# A two-helix minibinder on a PRC-barrel domain

The surface this binder covers is a patchwork of short strands, loops and helical turns, with aromatic and aliphatic side chains in the middle and serines, glutamines and charged groups around them. It belongs to a PRC-barrel domain-containing protein from Thermoactinomycetaceae. All structures here are computer models, and every effect on binding is predicted from them rather than measured.

Target sequence: MRKSQDVIGLPVYHAQTGRHLGTVRDLLFDEMQRFCGLLLEDGGVFKPGRYLPSELIGAIGTDAVMADSEPIPYSSPQALQRWTGMLTGQRKLRGRPVMTEQGQALGMVEDVYFLENAGTLVGYELSDGWWSDWREGRKVLRAPCPLIWGEEILIAPAVGWQMDE

Starting binder, 76 residues: MSKRKKMTLEEFLKEFDEINKWFAKNLYRKTKEIIEAEDNPEALKEAVKKLERMLLAYYKMFRDLIEEYIEAIEEQ

Co-folded model of the target and the binder:
Amino acid sequence: MRKSQDVIGLPVYHAQTGRHLGTVRDLLFDEMQRFCGLLLEDGGVFKPGRYLPSELIGAIGTDAVMADSEPIPYSSPQALQRWTGMLTGQRKLRGRPVMTEQGQALGMVEDVYFLENAGTLVGYELSDGWWSDWREGRKVLRAPCPLIWGEEILIAPAVGWQMDE
Amino acid sequence: MSKRKKMTLEEFLKEFDEINKWFAKNLYRKTKEIIEAEDNPEALKEAVKKLERMLLAYYKMFRDLIEEYIEAIEEQ
């Protein structure tokens, strides 16, 4: 179990050769809210973007990601737009408001907890919204019931979630 | 209603070419890893697993690319 922002910025090395493959730019999640892979930093203006599917990740360590294969190149952002990024893309998770089904604001997404082995998101770290009237710090909203990913907000179902402070 | 940008045929063909060039290169490399592991049964099993995971990643990436393009032409 890892926080996504602890993985962002890690170097990526090829597990067989030790060659530096890039640096983690973002994490991607599929429509079933599962971790599906890593976006790497661009290699330059005229170079394609690079995507490392979770199937090609050998390990996500504390200090580096070890990859079993080279990342897949892509040139068009549309090639990956079916997936949701933590920090990138139109539907990025960071900064989205979280509300209950009754319209109560719980906070805004600051980070997420995920399982590296094609696991589901297991928690959300929330910050106070810009409309907060109290002084608590970040909160953790835990699965097992995932949030509903709406177009503009995330919705906490009536049951199946817990708030830790 | 999704706010996705539509993928053009030109973009699809470019991505198709890129994915398949990547596949050919990585298939060659995985085959070399299997050959180099022939004298070590545990290394051989691991090399085959890595090839299987690479094939799965290729299948999923390519299928998602195709679905993205199909959605784009169905909106016309």

Binder helix 1 runs along target residues D68 to A79, laying W22 against the target's L56, I72 and P73. Helix 2 crosses target P53, E55 and L56 and continues to R82, while the binder's N-terminal loop touches target Q78 and Q81. Each mutant is made from the running best and compared with it.

## The polar edges of the helices

The first mutant, N26E in helix 1, makes the modelled interaction stronger. The asparagine only grazes target S69 and E70, whereas the glutamate rests against both and hydrogen-bonds to S69. Its extra methylene probably supplies the reach, and a carboxylate is a good acceptor for a serine hydroxyl. The gain comes even though binder R29 loses its salt bridge to target E70 and binder M61 loses contact with target W83. N26E is carried forward.

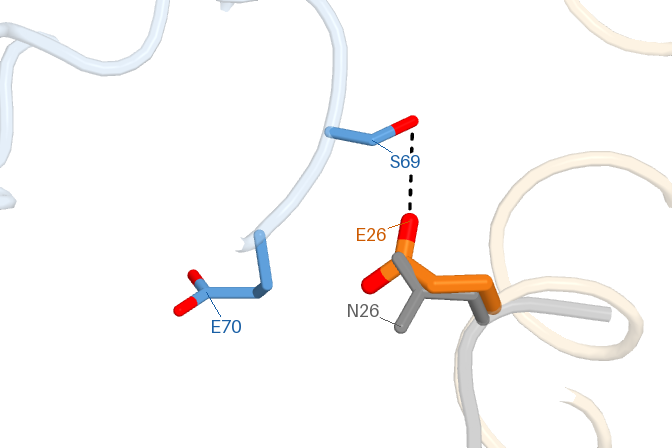
N26E beside target S69 and E70, with the old side chain in gray, the new one in orange and target residues in blue. In every panel, a dashed line is a polar contact in that particular model; a bond that most other predictions lack is treated as absent in the text.

With R53K in helix 2, computed binding stays about level. Arginine and lysine both lie against target E55, and each offers a long, positively charged side chain to this acidic neighbor. The guanidinium group appears to add nothing essential, and the running best keeps R53.

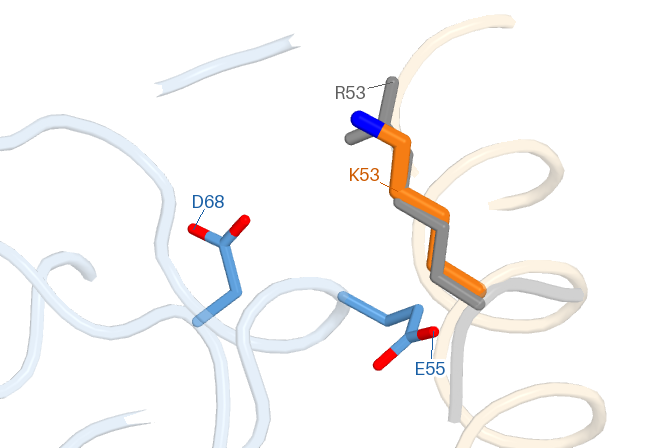
R53K with target E55 and D68.

E71P, near the end of helix 2, sends computed binding down. In the running best the glutamate only brushes target R82, and the proline has no lasting target contact. So small a loss hardly explains the result. A likelier cause is the backbone: proline lacks the amide hydrogen a helix needs and may disturb the stretch that faces R82. The substitution is dropped.

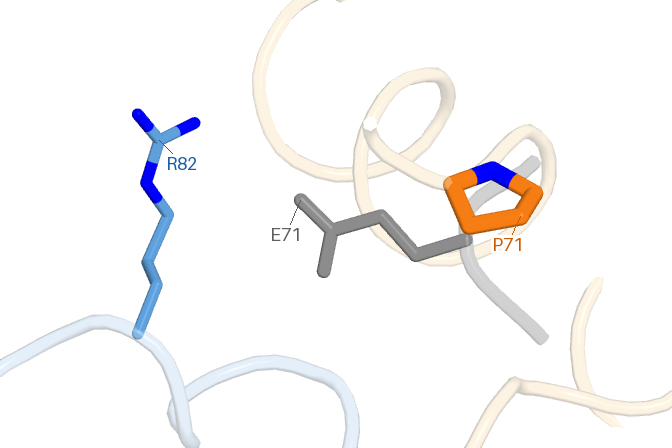
E71P and target R82.

The modelled interaction gets weaker with K50E, in helix 2. The lysine forms a salt bridge with target D68; the glutamate still touches D68 but sets one negative charge beside another. Binder E26 also loses its hydrogen bond to the adjacent target S69, and binder M61 changes partners. Repulsion that unsettles this edge is a reasonable inference, and K50 stays.

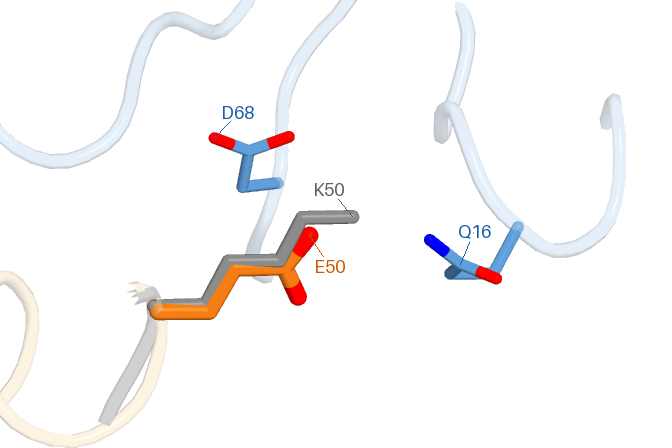
K50E with target Q16 and D68.

## The N-terminal region and the contact with target D68

K5I, in the binder's N-terminal loop, leaves computed binding essentially unchanged. Either residue leans on target Q78 and makes a backbone hydrogen bond to target Q81. A backbone bond does not need a particular side chain, which may be why the charge is dispensable. Binder E15 gains a hydrogen bond to target S76 without evident benefit, and the mutant is not kept.

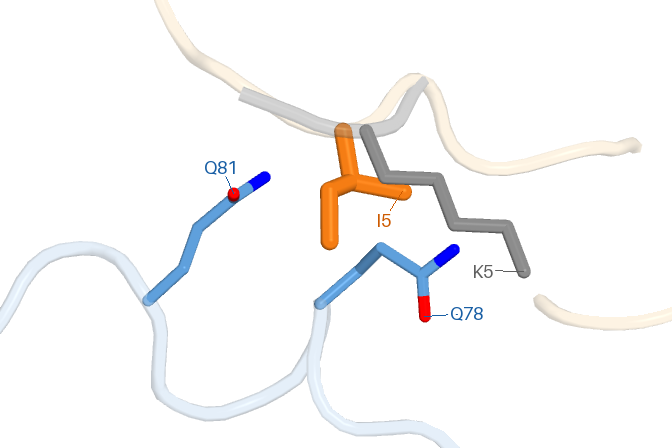
K5I with target Q78 and Q81.

Back in helix 2, K50L makes no appreciable difference to the modelled interaction. Leucine maintains contact with target D68 but cannot form the salt bridge. Elsewhere, binder K60 gains hydrogen bonds to target Y51 and the C36 backbone, while binder K30 loses one to target S69, so gains may offset losses. Read alongside K50E, this suggests that avoiding a negative charge here matters more than keeping a positive one. The lysine remains.

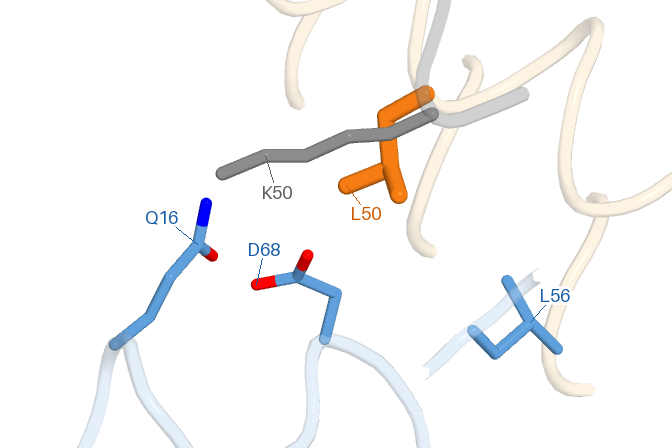
K50L with target Q16, L56 and D68.

Computed binding goes down with E11F in helix 1. The glutamate lies at the fringe of target S76 and Q78, and the phenylalanine settles against target Q78 and A79. However, binder M7 loses Q78, and binder E15 gives up its contact and backbone hydrogen bond with target S76, though it gains a bond to S75. The ring seems to crowd out its neighbors, so a new contact can cost more than it brings. E11 is retained.

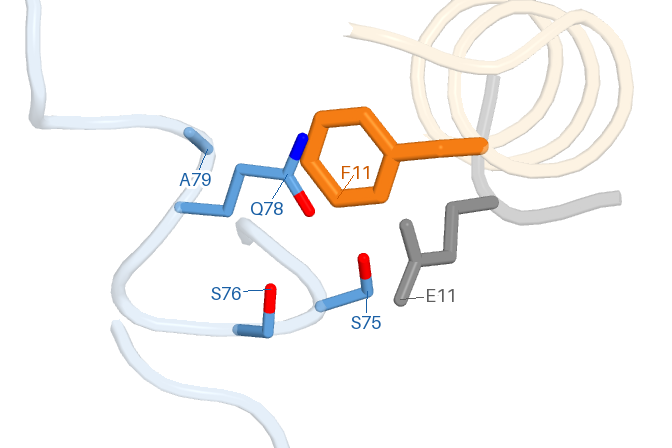
E11F with target S75, S76, Q78 and A79.

K6P, in the N-terminal loop, has no notable effect on computed binding. Both residues make only glancing contact with target Q78. A loop generally accommodates proline more readily than a helix does, which may explain the contrast with E71P. The running best is unchanged.

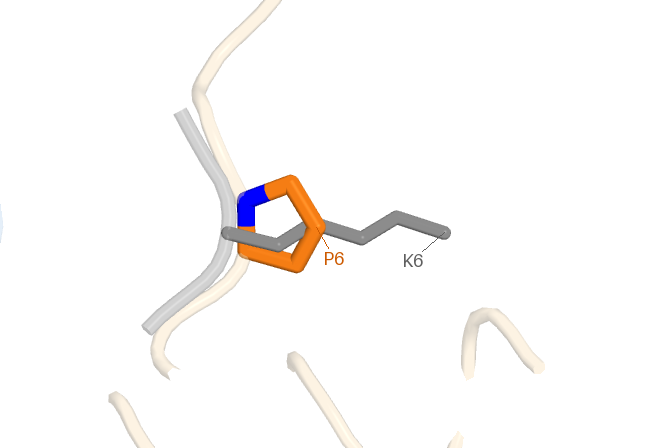
K6P, with no target residue near enough to be drawn.

## The middle of helix 2 and the periphery

M61A, in helix 2, strengthens the modelled interaction. The methionine presses against target Y51, I72 and L80, while the alanine only skims Y51 and I72. Binder D64 also shifts from target W83 to R82. These contacts do not explain the gain. Possibly the methionine fits awkwardly, and a small residue that favors helix lets the surfaces settle together. M61A joins N26E in the running best.

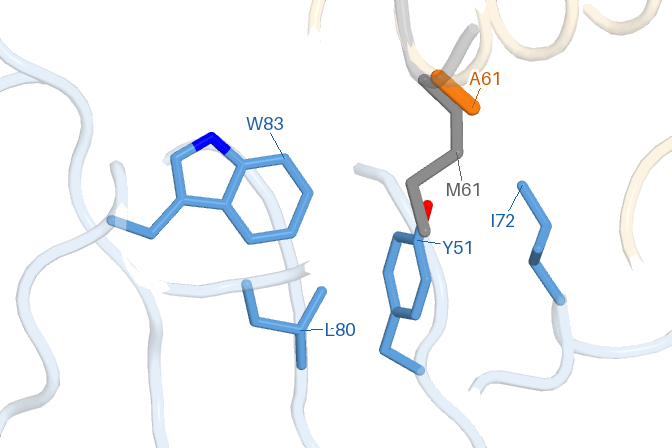
M61A with target Y51, I72, L80 and W83.

Computed binding holds steady with E33N in helix 1. The glutamate is only just in reach of target Q16, and the shorter asparagine makes no consistent target contact. There seems to be little to lose at this position, and the mutant is set aside.

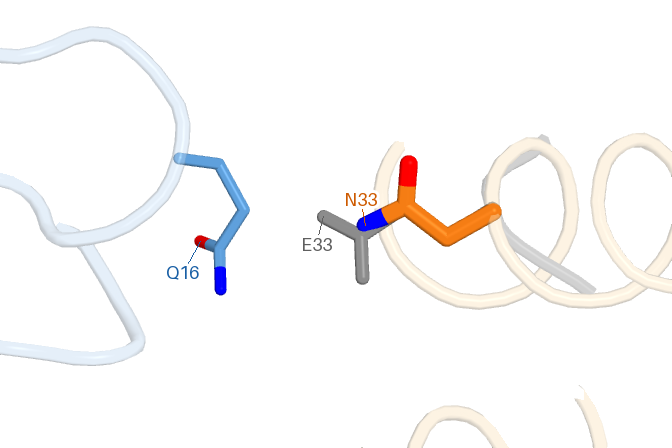
E33N and target Q16.

The double mutant R4D and K14Q leaves the modelled interaction about as strong as before. In the loop, R4 touches target Q81 but sits near the like charge of target R82; the aspartate has no stable target contact, and binder K5 loses touch with target Q78. In helix 1, glutamine replaces the lysine's simple contact with target S75 by a hydrogen bond. The two effects could be small or could cancel, and neither substitution is kept.

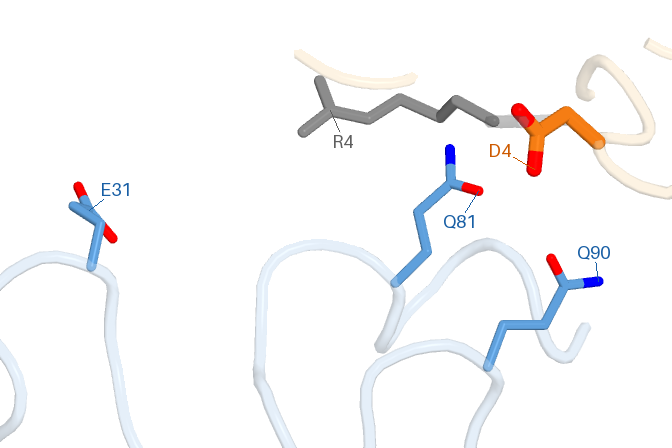
R4D with target E31, Q81 and Q90.

E71R, in helix 2, produces no real change in computed binding. In the current running best, binder E71 forms a salt bridge with target R82, and the arginine has no persistent target contact. The bridge therefore seems to be worth little, which supports the idea that E71P suffers from its backbone rather than from the missing charge. E71 stays.

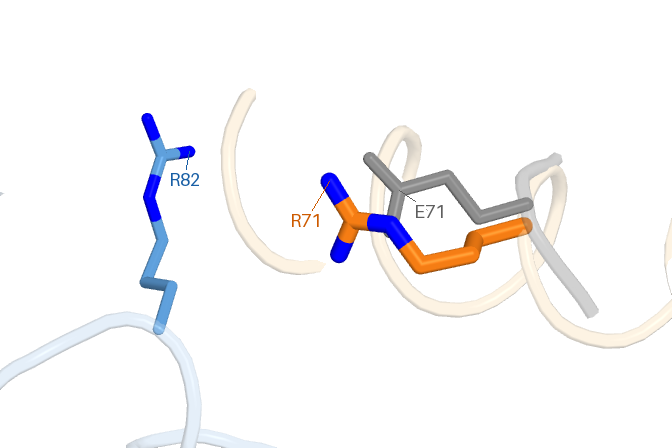
E71R and target R82.

With K6H, the modelled interaction is much the same. Histidine, like the lysine it replaces, scarcely reaches target Q78, and a new contact between binder M7 and target A79 brings no evident gain. Together with K6P, this marks loop position 6 as tolerant. The substitution is not adopted.

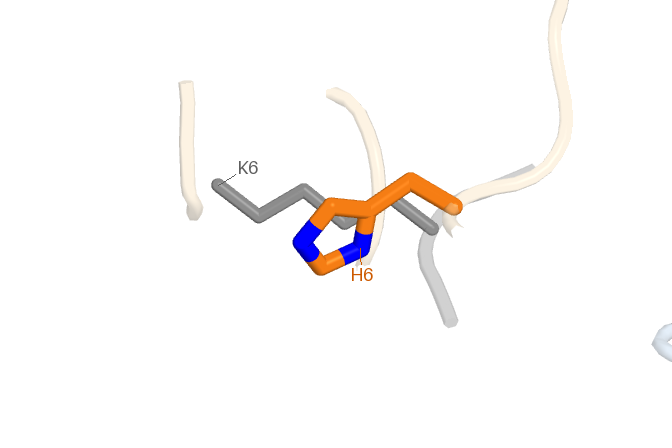
K6H, with no target residue close enough to appear.

## The helix faces against the target's central patch

Combining E15K in helix 1 with A57V in helix 2 lowers computed binding. E15 touches target Y74, S75, S76 and A79 and hydrogen-bonds to the backbone of both serines; the lysine retains only Y74. The bulkier valine adds target E55 and I72 to the alanine's contacts with target P53 and L56. The whole binder shifts, and although helix 1 finds some new contacts, binder R4, K5 and M7 come away from target Q81 and Q78.

Lysine cannot accept hydrogen bonds as a carboxylate does, and valine may act as a wedge. Either could be responsible, since neither is tested alone. Both are discarded.

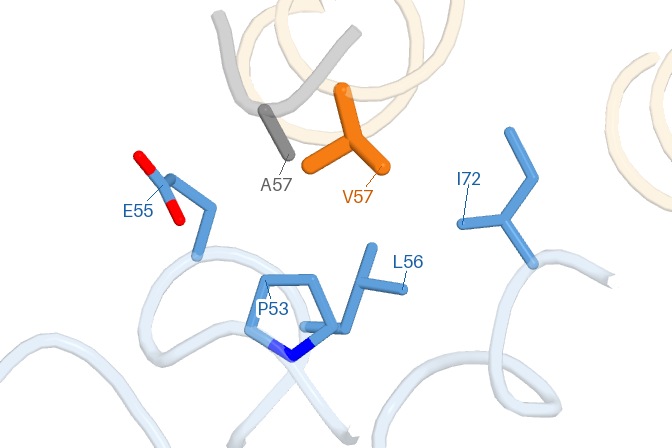
A57V with target P53, E55, L56 and I72.

Pairing E18L with E33N, both in helix 1, raises computed binding. E18 hydrogen-bonds to target S75 and its backbone, whereas leucine lies across target P73, Y74 and S75. Binder E15 picks up a hydrogen bond to S75, and this time N33 makes one to target Q16.

Because E33N alone changes little on the same background, leucine is the likelier source of the gain, though the two may cooperate. Proline and tyrosine rings suit a nonpolar partner, and S75 still has polar company in E15. Both substitutions are kept.

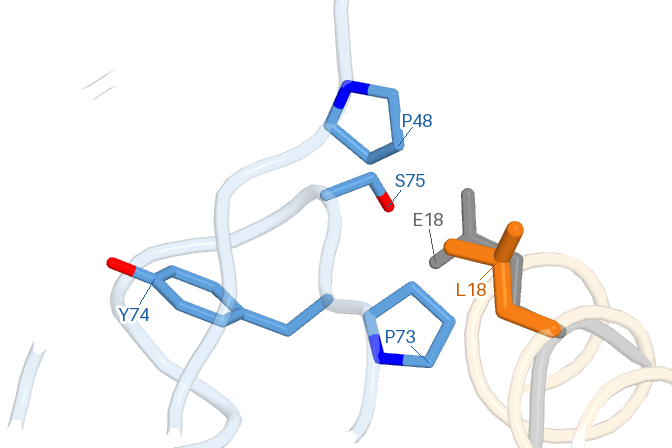
E18L with target P48, P73, Y74 and S75.

## What this surface asks of a binder

The best design overall carries E18L, N26E, E33N and M61A. Its modelled interaction is far stronger than that of the starting binder, and its interface is predicted with confidence.

Final binder: MSKRKKMTLEEFLKEFDLINKWFAKELYRKTKNIIEAEDNPEALKEAVKKLERMLLAYYKAFRDLIEEYIEAIEEQ

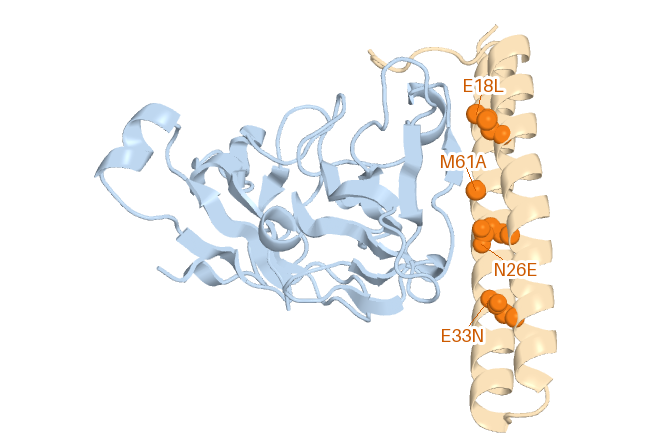
The whole final complex, with the target in pale blue, the binder in pale orange and the side chains that differ from the start as orange spheres.

The predictions favor a nonpolar center on helix 1, with binder L18 on target P73 and Y74 and the untested W22 on target L56, I72 and P73. Hydrogen-bond acceptors flank it: binder E26 reaches target S69, and binder E15 holds target S75 and S76. On helix 2, alanine is preferred to methionine at position 61. Alanine at 57 and glutamate at 15 are prudent to keep, although they are only changed together.

Binder positions 5, 6, 33 and 53 tolerate the replacements tried, and the salt bridges made by binder K50 and E71 appear optional. The models argue against a negative charge at binder position 50 beside target D68, a proline in the helix at position 71, and a bulky ring at position 11.